The target is a DUF7480 domain-containing protein from Winslowiella.

Target sequence: MMKSSILLLLVFILAGCESADPRPKIFPANVFTLNDHVCVLVPAAEGEFLLSVEINGTGSEERLRKVFIHNKPIYLSSQRCVPLFGYQFESGRAYGVSVQAVTQENQQNNTAGRIYTVSFSLWKDQSNKLQVAIQ

Starting antibody Fv, with each chain numbered sequentially: VH: QVQLQQSGAEVKKPGSSVKVSCKASGGSFGLYVISWVRQAPGQGLEWMGGIVIITKTPNYAQKFQGRVTITADESTSTAYMELSSLRSEDTAVYYCAQLDLETDFFEYWGKGTLVTVSS VL: SYVLTQPPSASGTPGQRVAISCSGSNSDVDLDDVHWYQQLPGAAPKLLIYSNNKRPSGVPDRFSGSNSGTSASLAISRLQSEDEADYYCAALDSKPDETVFGGGTKVTVL

A model of the two together, with the target as the first chain:
Amino acid sequence: MMKSSILLLLVFILAGCESADPRPKIFPANVFTLNDHVCVLVPAAEGEFLLSVEINGTGSEERLRKVFIHNKPIYLSSQRCVPLFGYQFESGRAYGVSVQAVTQENQQNNTAGRIYTVSFSLWKDQSNKLQVAIQ
Amino acid sequence: QVQLQQSGAEVKKPGSSVKVSCKASGGSFGLYVISWVRQAPGQGLEWMGGIVIITKTPNYAQKFQGRVTITADESTSTAYMELSSLRSEDTAVYYCAQLDLETDFFEYWGKGTLVTVSS
Amino acid sequence: SYVLTQPPSASGTPGQRVAISCSGSNSDVDLDDVHWYQQLPGAAPKLLIYSNNKRPSGVPDRFSGSNSGTSASLAISRLQSEDEADYYCAALDSKPDETVFGGGTKVTVL
Repeated sequence: MMKSSILLLLVFILAGCESADPRPKIFPANVFTLNDHVCVLVPAAEGEFLLSVEINGTGSEERLRKVFIHNKPIYLSSQRCVPLFGYQFESGRAYGVSVQAVTQENQQNNTAGRIYTVSFSLWKDQSNKLQVAIQ
Repeated sequence: QVQLQQSGAEVKKPGSSVKVSCKASGGSFGLYVISWVRQAPGQGLEWMGGIVIITKTPNYAQKFQGRVTITADESTSTAYMELSSLRSEDTAVYYCAQLDLETDFFEYWGKGTLVTVSS
Repeated sequence: SYVLTQPPSASGTPGQRVAISCSGSNSDVDLDDVHWYQQLPGAAPKLLIYSNNKRPSGVPDRFSGSNSGTSASLAISRLQSEDEADYYCAALDSKPDETVFGGGTKVTVL
């Protein structure tokens, strides 16, 4: 009985170390409507800049994938919408948005950055105003 | 048009705290950022921090981290800035300013609140 | 941390052109969007120019802005006595994610 309890504790310690996955950590993003525009907010850490933006809609032919390698950095802010580069959202569809962010320290040290994601649906209410629902 | 109405002037002793209010009217308060900018007598503008109203997420200038608290009450369309451990160099006019989430410039400004810190 | 540098003062006579520079602390790095605020004596700041060169409604066309990459400039053409004010440039400091103001330029109309 005691030997089995010690082995279980060692397994839990090792499983805790596996939570330090070298892949980018995934965080939720927030989404809102602002004057009939879609706004995505991310809780950006200091010095995070945009590596990529992806937008996929159900049944939409238009998909966005922009990757920012060798470009002047576009820094992210927790106080401003993520740039979506003129992507045209349509009411009545569901969307997924994925924002990959890195710092200069991440790039210099070859360490993982962050991915911010949100899934949502859009519709027009009775006043013809754009509304958003997460999930 | 958005209007920002600030609380009145205050006189405070060193070591105390001050809480300045900023009430917004004429817009959708929950969709904006309220920022606080101060100006000491004869000096320039200094950004202190801001709050995203809908997420209630504050962001503070590093200089004020630990002394400033920015909050918002959506039901009254009012933002607050509290500065603690006041010193004489905190004597300034404190402005609130509003921007939306798609911009990085201050479109609307309050008239300012003079805070005087003296013994 | 990032610093925006402005001349402390500028002057001109009515009808002249006055220009105010705004440069970042690292002149080898391009500036992001620069905004300009006018502060009349005893008043709150007012948005004058946004996103380098755009005027809000109600701002006269004698105010103009530019950004050459490493330096931004505000120009006041046909200078008038009511233009006597303090002028501040502003930009984001992306590393600590803070708004930074220049030190301000007092414009005097002689």

All structures and binding effects here are computed predictions, not experimental measurements.

What happens on changing heavy-chain leucine 101 to proline and light-chain aspartate 97 to serine? The leucine packs against target Cys39 and Leu41 and shares a backbone hydrogen bond with Cys81, while the aspartate hydrogen-bonds to target Ser77. This candidate is a far poorer predicted binder than the starting design, which remains the reference. No reliable pose emerges. Proline cannot donate a backbone hydrogen bond and serine lacks aspartate's charge, so either edit could be responsible.

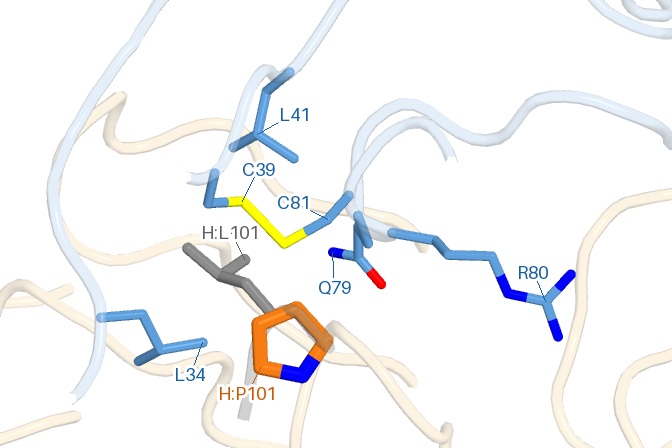
Heavy-chain leucine 101 to proline near target Cys39, Leu41 and Cys81, with the old side chain gray, the new one orange and target residues blue. These views use one predicted model apiece and draw its polar contacts as dashes; the text follows the consensus of the predictions, so the two can differ.

How about heavy-chain valine 33 to isoleucine, leucine 101 to tryptophan and glutamate 102 to threonine? Val33 grazes target Gln79, Leu101 holds the contacts just described, and Glu102 rests on target Leu34. The candidate underperforms badly in silico. Its placement is uncertain; tryptophan may be too bulky, but the three edits cannot be separated.

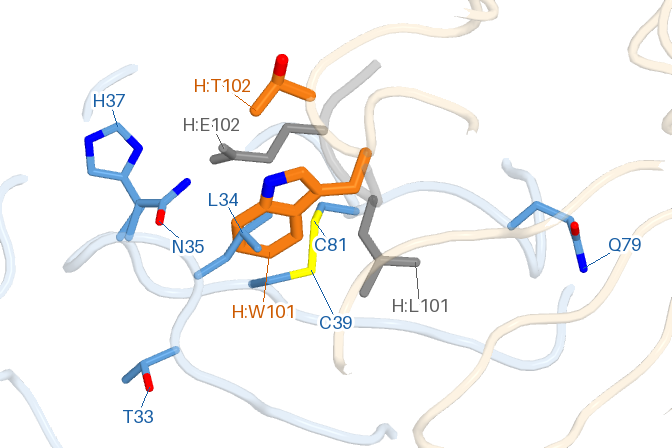
Heavy-chain leucine 101 to tryptophan and glutamate 102 to threonine, overlaid on the reference pose near target Leu34, Cys39 and Cys81.

What comes of heavy-chain glutamate 102 to phenylalanine with light-chain leucine 92 to asparagine? The old residues lie against target Leu34 and Arg80, respectively. The result is a better predicted binder and becomes the reference. In CDR-H3, Phe102 covers target Leu34, His37, Val38, Cys39 and Cys81. Light-chain Asn92 only brushes target Arg80, which heavy-chain Asp104 now contacts. A ring probably suits this largely nonpolar patch better than a carboxylate, although neither edit is tested alone.

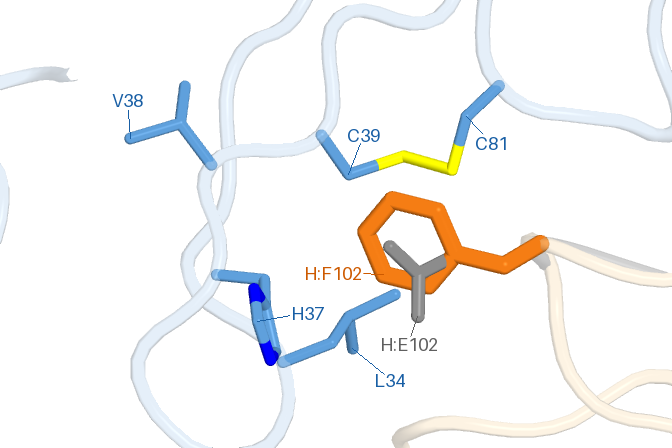
Heavy-chain glutamate 102 to phenylalanine beside target Leu34, His37, Val38, Cys39 and Cys81.

How does heavy-chain phenylalanine 102 to tryptophan fare alongside heavy-chain isoleucine 51 to glutamine? Phe102 covers the target's Leu34 patch, and Ile51 has minimal contact with target Gln79. In silico, the pair underperforms the reference. Both new residues reach the same neighbors, so the contacts offer no explanation. The larger ring may fit less well, or glutamine may unsettle CDR-H2.

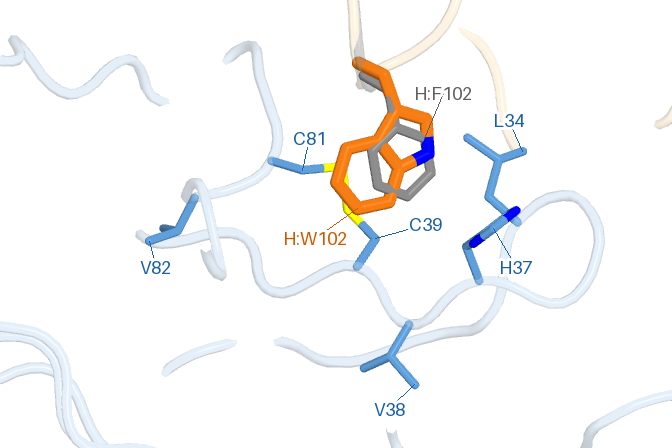
Heavy-chain phenylalanine 102 to tryptophan beside target Leu34, His37, Cys39 and Cys81.

What about heavy-chain leucine 31 to isoleucine, isoleucine 54 to valine and asparagine 59 to serine? These positions touch target Leu34, Phe32 and Gln79, in that order. Predicted binding is about level, and the reference stays. Each replacement keeps its partner, suggesting tolerance for conservative edits. Target Arg80 gains a hydrogen bond from light-chain Asn92 and a salt bridge from light-chain Asp97, without net benefit.

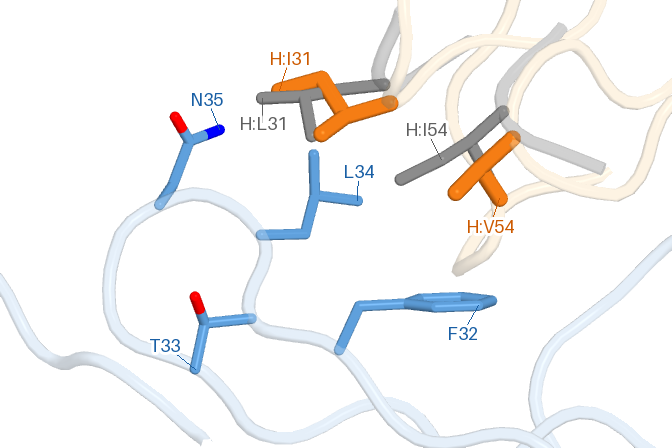
Heavy-chain leucine 31 to isoleucine and isoleucine 54 to valine near target Phe32 and Leu34.

What follows from heavy-chain threonine 57 to asparagine and aspartate 104 to proline? Thr57 hydrogen-bonds through its backbone to target Gln79, and Asp104 leans on target Arg80. The candidate matches the reference in silico and is not kept. Both contacts survive, so the backbone bond apparently does not require threonine, and the charge at 104 seems dispensable.

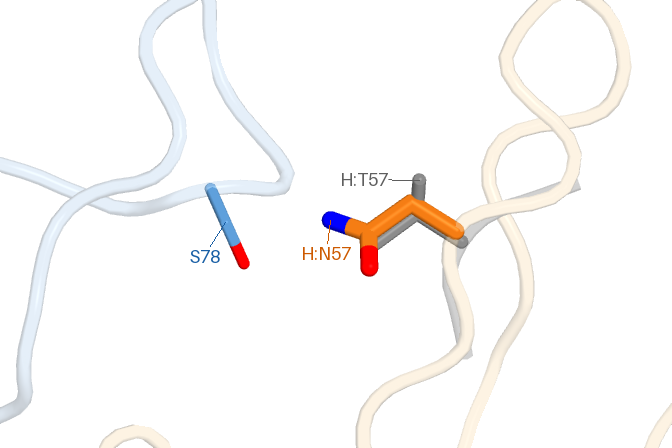
Heavy-chain threonine 57 to asparagine near target Ser78.

And heavy-chain valine 52 to threonine with threonine 57 to tyrosine? Both old residues meet target Gln79, the first by packing and the second by its backbone bond. This is a much poorer predicted binder. Thr52 merely skims target Ser78 and Gln79, and Tyr57 loses the bond, though heavy-chain Gly50 forms one to Gln79. Added polarity at 52 or bulk at 57 may disturb CDR-H2's fit.

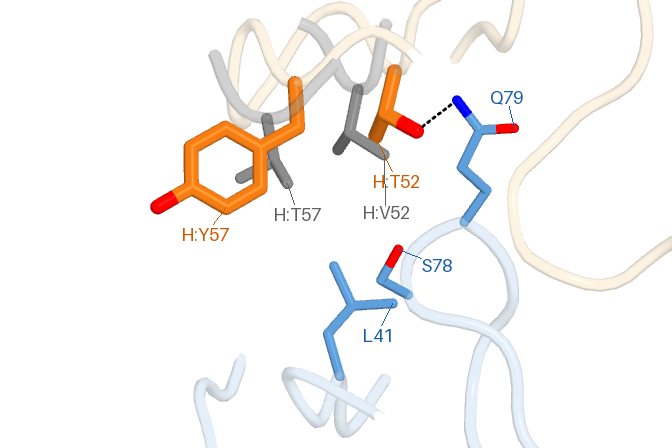
Heavy-chain valine 52 to threonine and threonine 57 to tyrosine near target Leu41, Ser78 and Gln79.

What does light-chain aspartate 97 to lysine do alone? In the reference, this CDR-L3 residue hydrogen-bonds to target Ser77 and, through its backbone, to target Glu46. The edit underperforms by a wide margin in silico. No dependable pose remains. Lysine cannot accept a side-chain hydrogen bond and brings positive charge near target Arg80, so a short, acidic residue is probably what fits here.

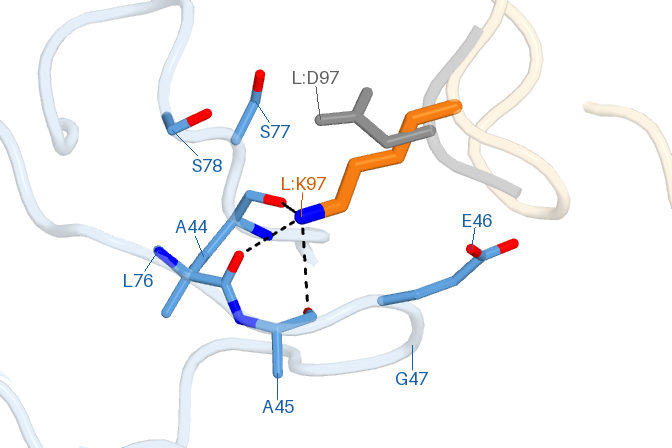
Light-chain aspartate 97 to lysine near target Glu46, Ser77 and Ser78.

How do heavy-chain phenylalanine 102 to methionine and light-chain aspartate 30 to tyrosine compare with the reference? Phe102 fills the target's Leu34 patch, while Asp30 forms a salt bridge with target Lys72. Together they give a poorer predicted binder. Met102 no longer reaches target Val38, and Tyr30 hardly meets Lys72. Either thinner packing or the lost charge pair could account for the decline.

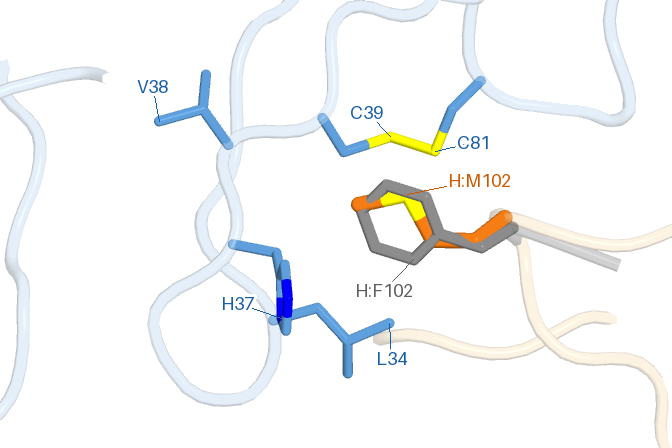
Heavy-chain phenylalanine 102 to methionine beside target Leu34, His37, Val38 and Cys39.

What is the effect of heavy-chain glycine 50 to arginine with aspartate 104 to tyrosine? Gly50 sits at the edge of target Gln79, and Asp104 contacts target Arg80. The candidate severely underperforms in silico. It has no trustworthy pose. Since position 104 tolerates proline, losing its charge is an unlikely cause; crowding by either large replacement is more plausible.

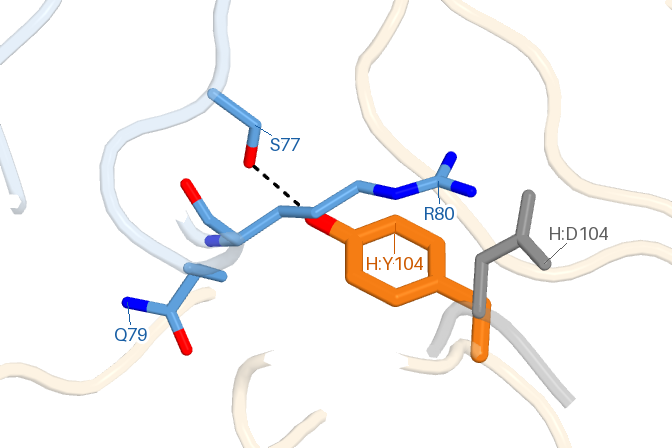
Heavy-chain aspartate 104 to tyrosine near target Ser77, Gln79 and Arg80.

What if heavy-chain valine 52 to proline and phenylalanine 102 to tyrosine accompany light-chain aspartate 30 to glutamate? The originals contact the target's Gln79, Leu34 patch and Lys72, respectively. A far poorer predicted binder results. The model cannot place it with confidence. Proline may distort CDR-H2, tyrosine's hydroxyl may be awkward to bury, or the longer acid may be misplaced.

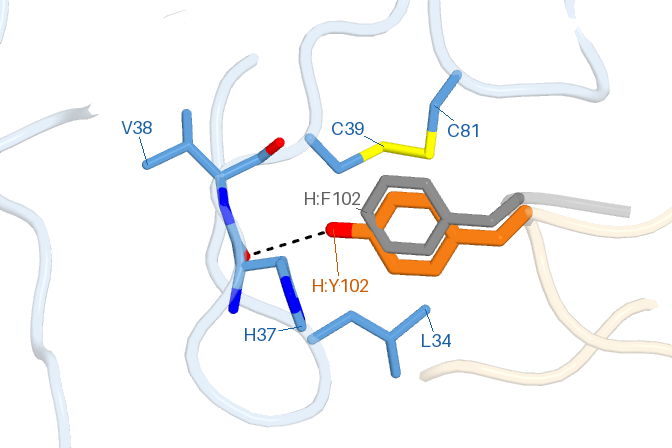
Heavy-chain phenylalanine 102 to tyrosine beside target Leu34, His37, Cys39 and Cys81.

What about heavy-chain leucine 99 to arginine by itself? This CDR-H3 leucine has no consistent contact with the target. The candidate outperforms the reference in silico and replaces it. Arg99 hydrogen-bonds to the backbone of target Gln79, despite lying near the positive target Arg80. That residue loses contact with heavy-chain Asp104 but gains a hydrogen bond from light-chain Asn92 and a salt bridge from light-chain Asp97. Heavy-chain Asp100 also settles against target Leu34. The new bonds probably outweigh the repulsion, which the nearby acid may soften.

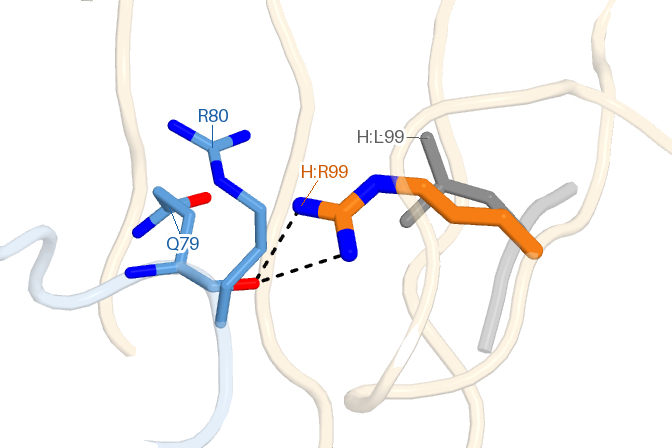
Heavy-chain leucine 99 to arginine beside target Gln79 and Arg80.

Where does heavy-chain isoleucine 54 to valine lead with light-chain proline 96 to leucine and threonine 99 to aspartate? Ile54 packs against target Phe32, Pro96 grazes target Glu46, and Thr99 makes no lasting contact. This candidate is a better predicted binder, and all three edits carry forward. Val54 keeps its partner, Leu96 has no persistent one, and Asp99 lightly touches target Arg80, which loses its bond to light-chain Asn92. The contacts do not clearly explain the gain, though extra negative charge near the arginines may help.

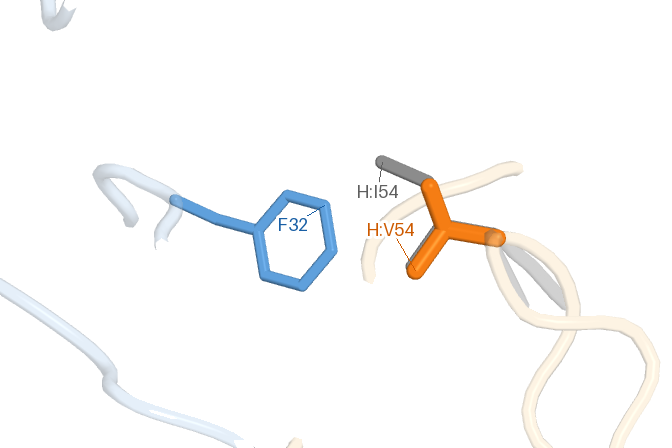
Heavy-chain isoleucine 54 to valine beside target Phe32.

What results from heavy-chain leucine 31 to threonine and arginine 99 to lysine? Leu31 rests on target Leu34, while Arg99 bonds to the target's Gln79 backbone and packs against Arg80. The pair underperforms in silico. Thr31 retains its contact, but Lys99 makes no stable one. Heavy-chain Phe102 loses target Val38, and light-chain Asp97 gains packing on target Ser77 but loses its salt bridge. Arginine's reach and hydrogen bonding seem to matter beyond charge, although threonine may share the blame.

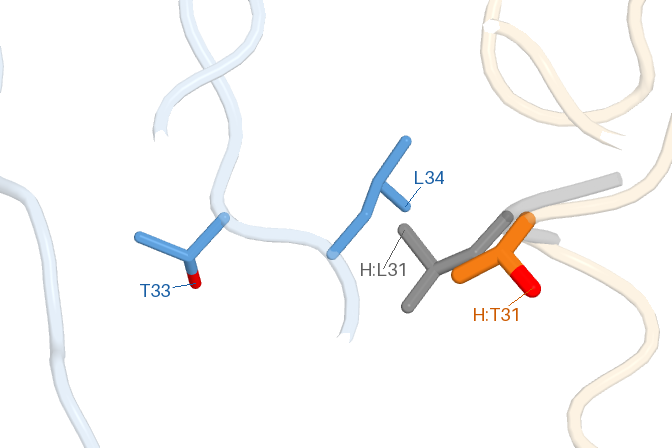
Heavy-chain leucine 31 to threonine near target Thr33 and Leu34.

How do heavy-chain valine 54 to methionine and leucine 101 to phenylalanine perform? Val54 touches target Phe32, and Leu101 engages target Cys39, Leu41 and Cys81. They make a poorer predicted binder, leaving the reference unchanged. Both keep those contacts, Phe101 also reaches Phe32, and light-chain Asp97 packs against target Ser77, but heavy-chain Leu31 loses target Leu34. Two larger side chains may crowd Phe32 and displace neighboring packing.

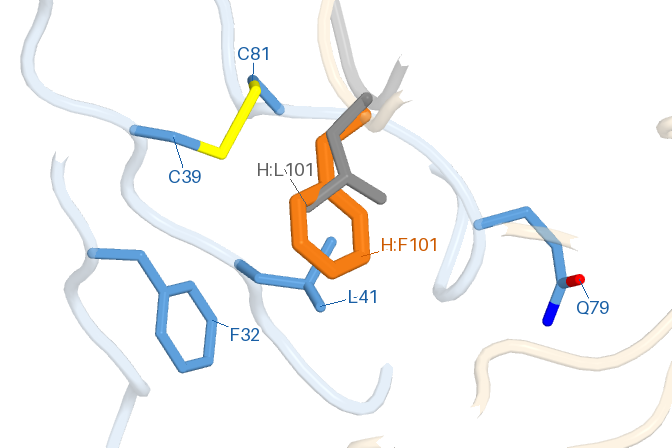
Heavy-chain leucine 101 to phenylalanine among target Phe32, Cys39, Leu41 and Cys81.

Which design comes out best? It carries heavy-chain Val54, Arg99 and Phe102 with light-chain Asn92, Leu96 and Asp99. It is a far better predicted binder than the start, with a confidently modelled interface.

Its sequence: VH: QVQLQQSGAEVKKPGSSVKVSCKASGGSFGLYVISWVRQAPGQGLEWMGGIVIVTKTPNYAQKFQGRVTITADESTSTAYMELSSLRSEDTAVYYCAQRDLFTDFFEYWGKGTLVTVSS VL: SYVLTQPPSASGTPGQRVAISCSGSNSDVDLDDVHWYQQLPGAAPKLLIYSNNKRPSGVPDRFSGSNSGTSASLAISRLQSEDEADYYCAANDSKLDEDVFGGGTKVTVL

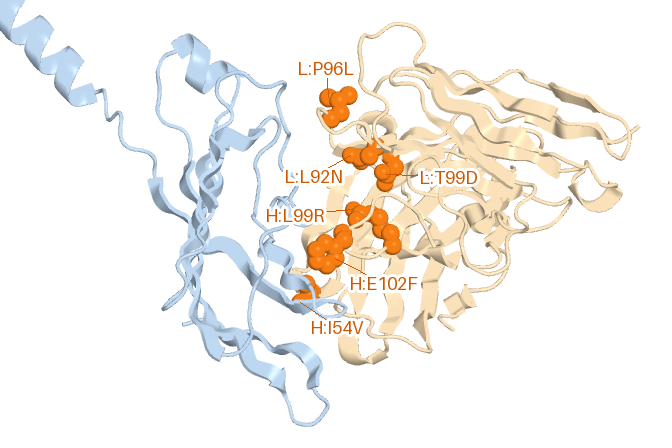
The whole final complex, with the target pale blue, the binder pale orange and side chains that differ from the start as orange spheres.

What does this target want from a binder? The predictions favor nonpolar packing on its strands. Heavy-chain Leu101 sits against target Cys39 and Leu41 while bonding to the Cys81 backbone, and heavy-chain Phe102 spans the Leu34 patch. Modest aliphatic residues at heavy-chain 31 and 54 cover target Leu34 and Phe32.

The target's loop favors precise polar contacts: heavy-chain Arg99 to the Gln79 backbone, and light-chain Asp97 to Ser77 and Arg80. Heavy-chain Val52 and the backbone at heavy-chain 57 also hold target Gln79.

The clearest edit to avoid is lysine at light-chain 97. Evidence from combined edits also argues against proline at heavy-chain 52 or 101, bulky residues at heavy-chain 50, 57 or 101, and replacing heavy-chain Arg99 or Phe102, even with close chemical relatives.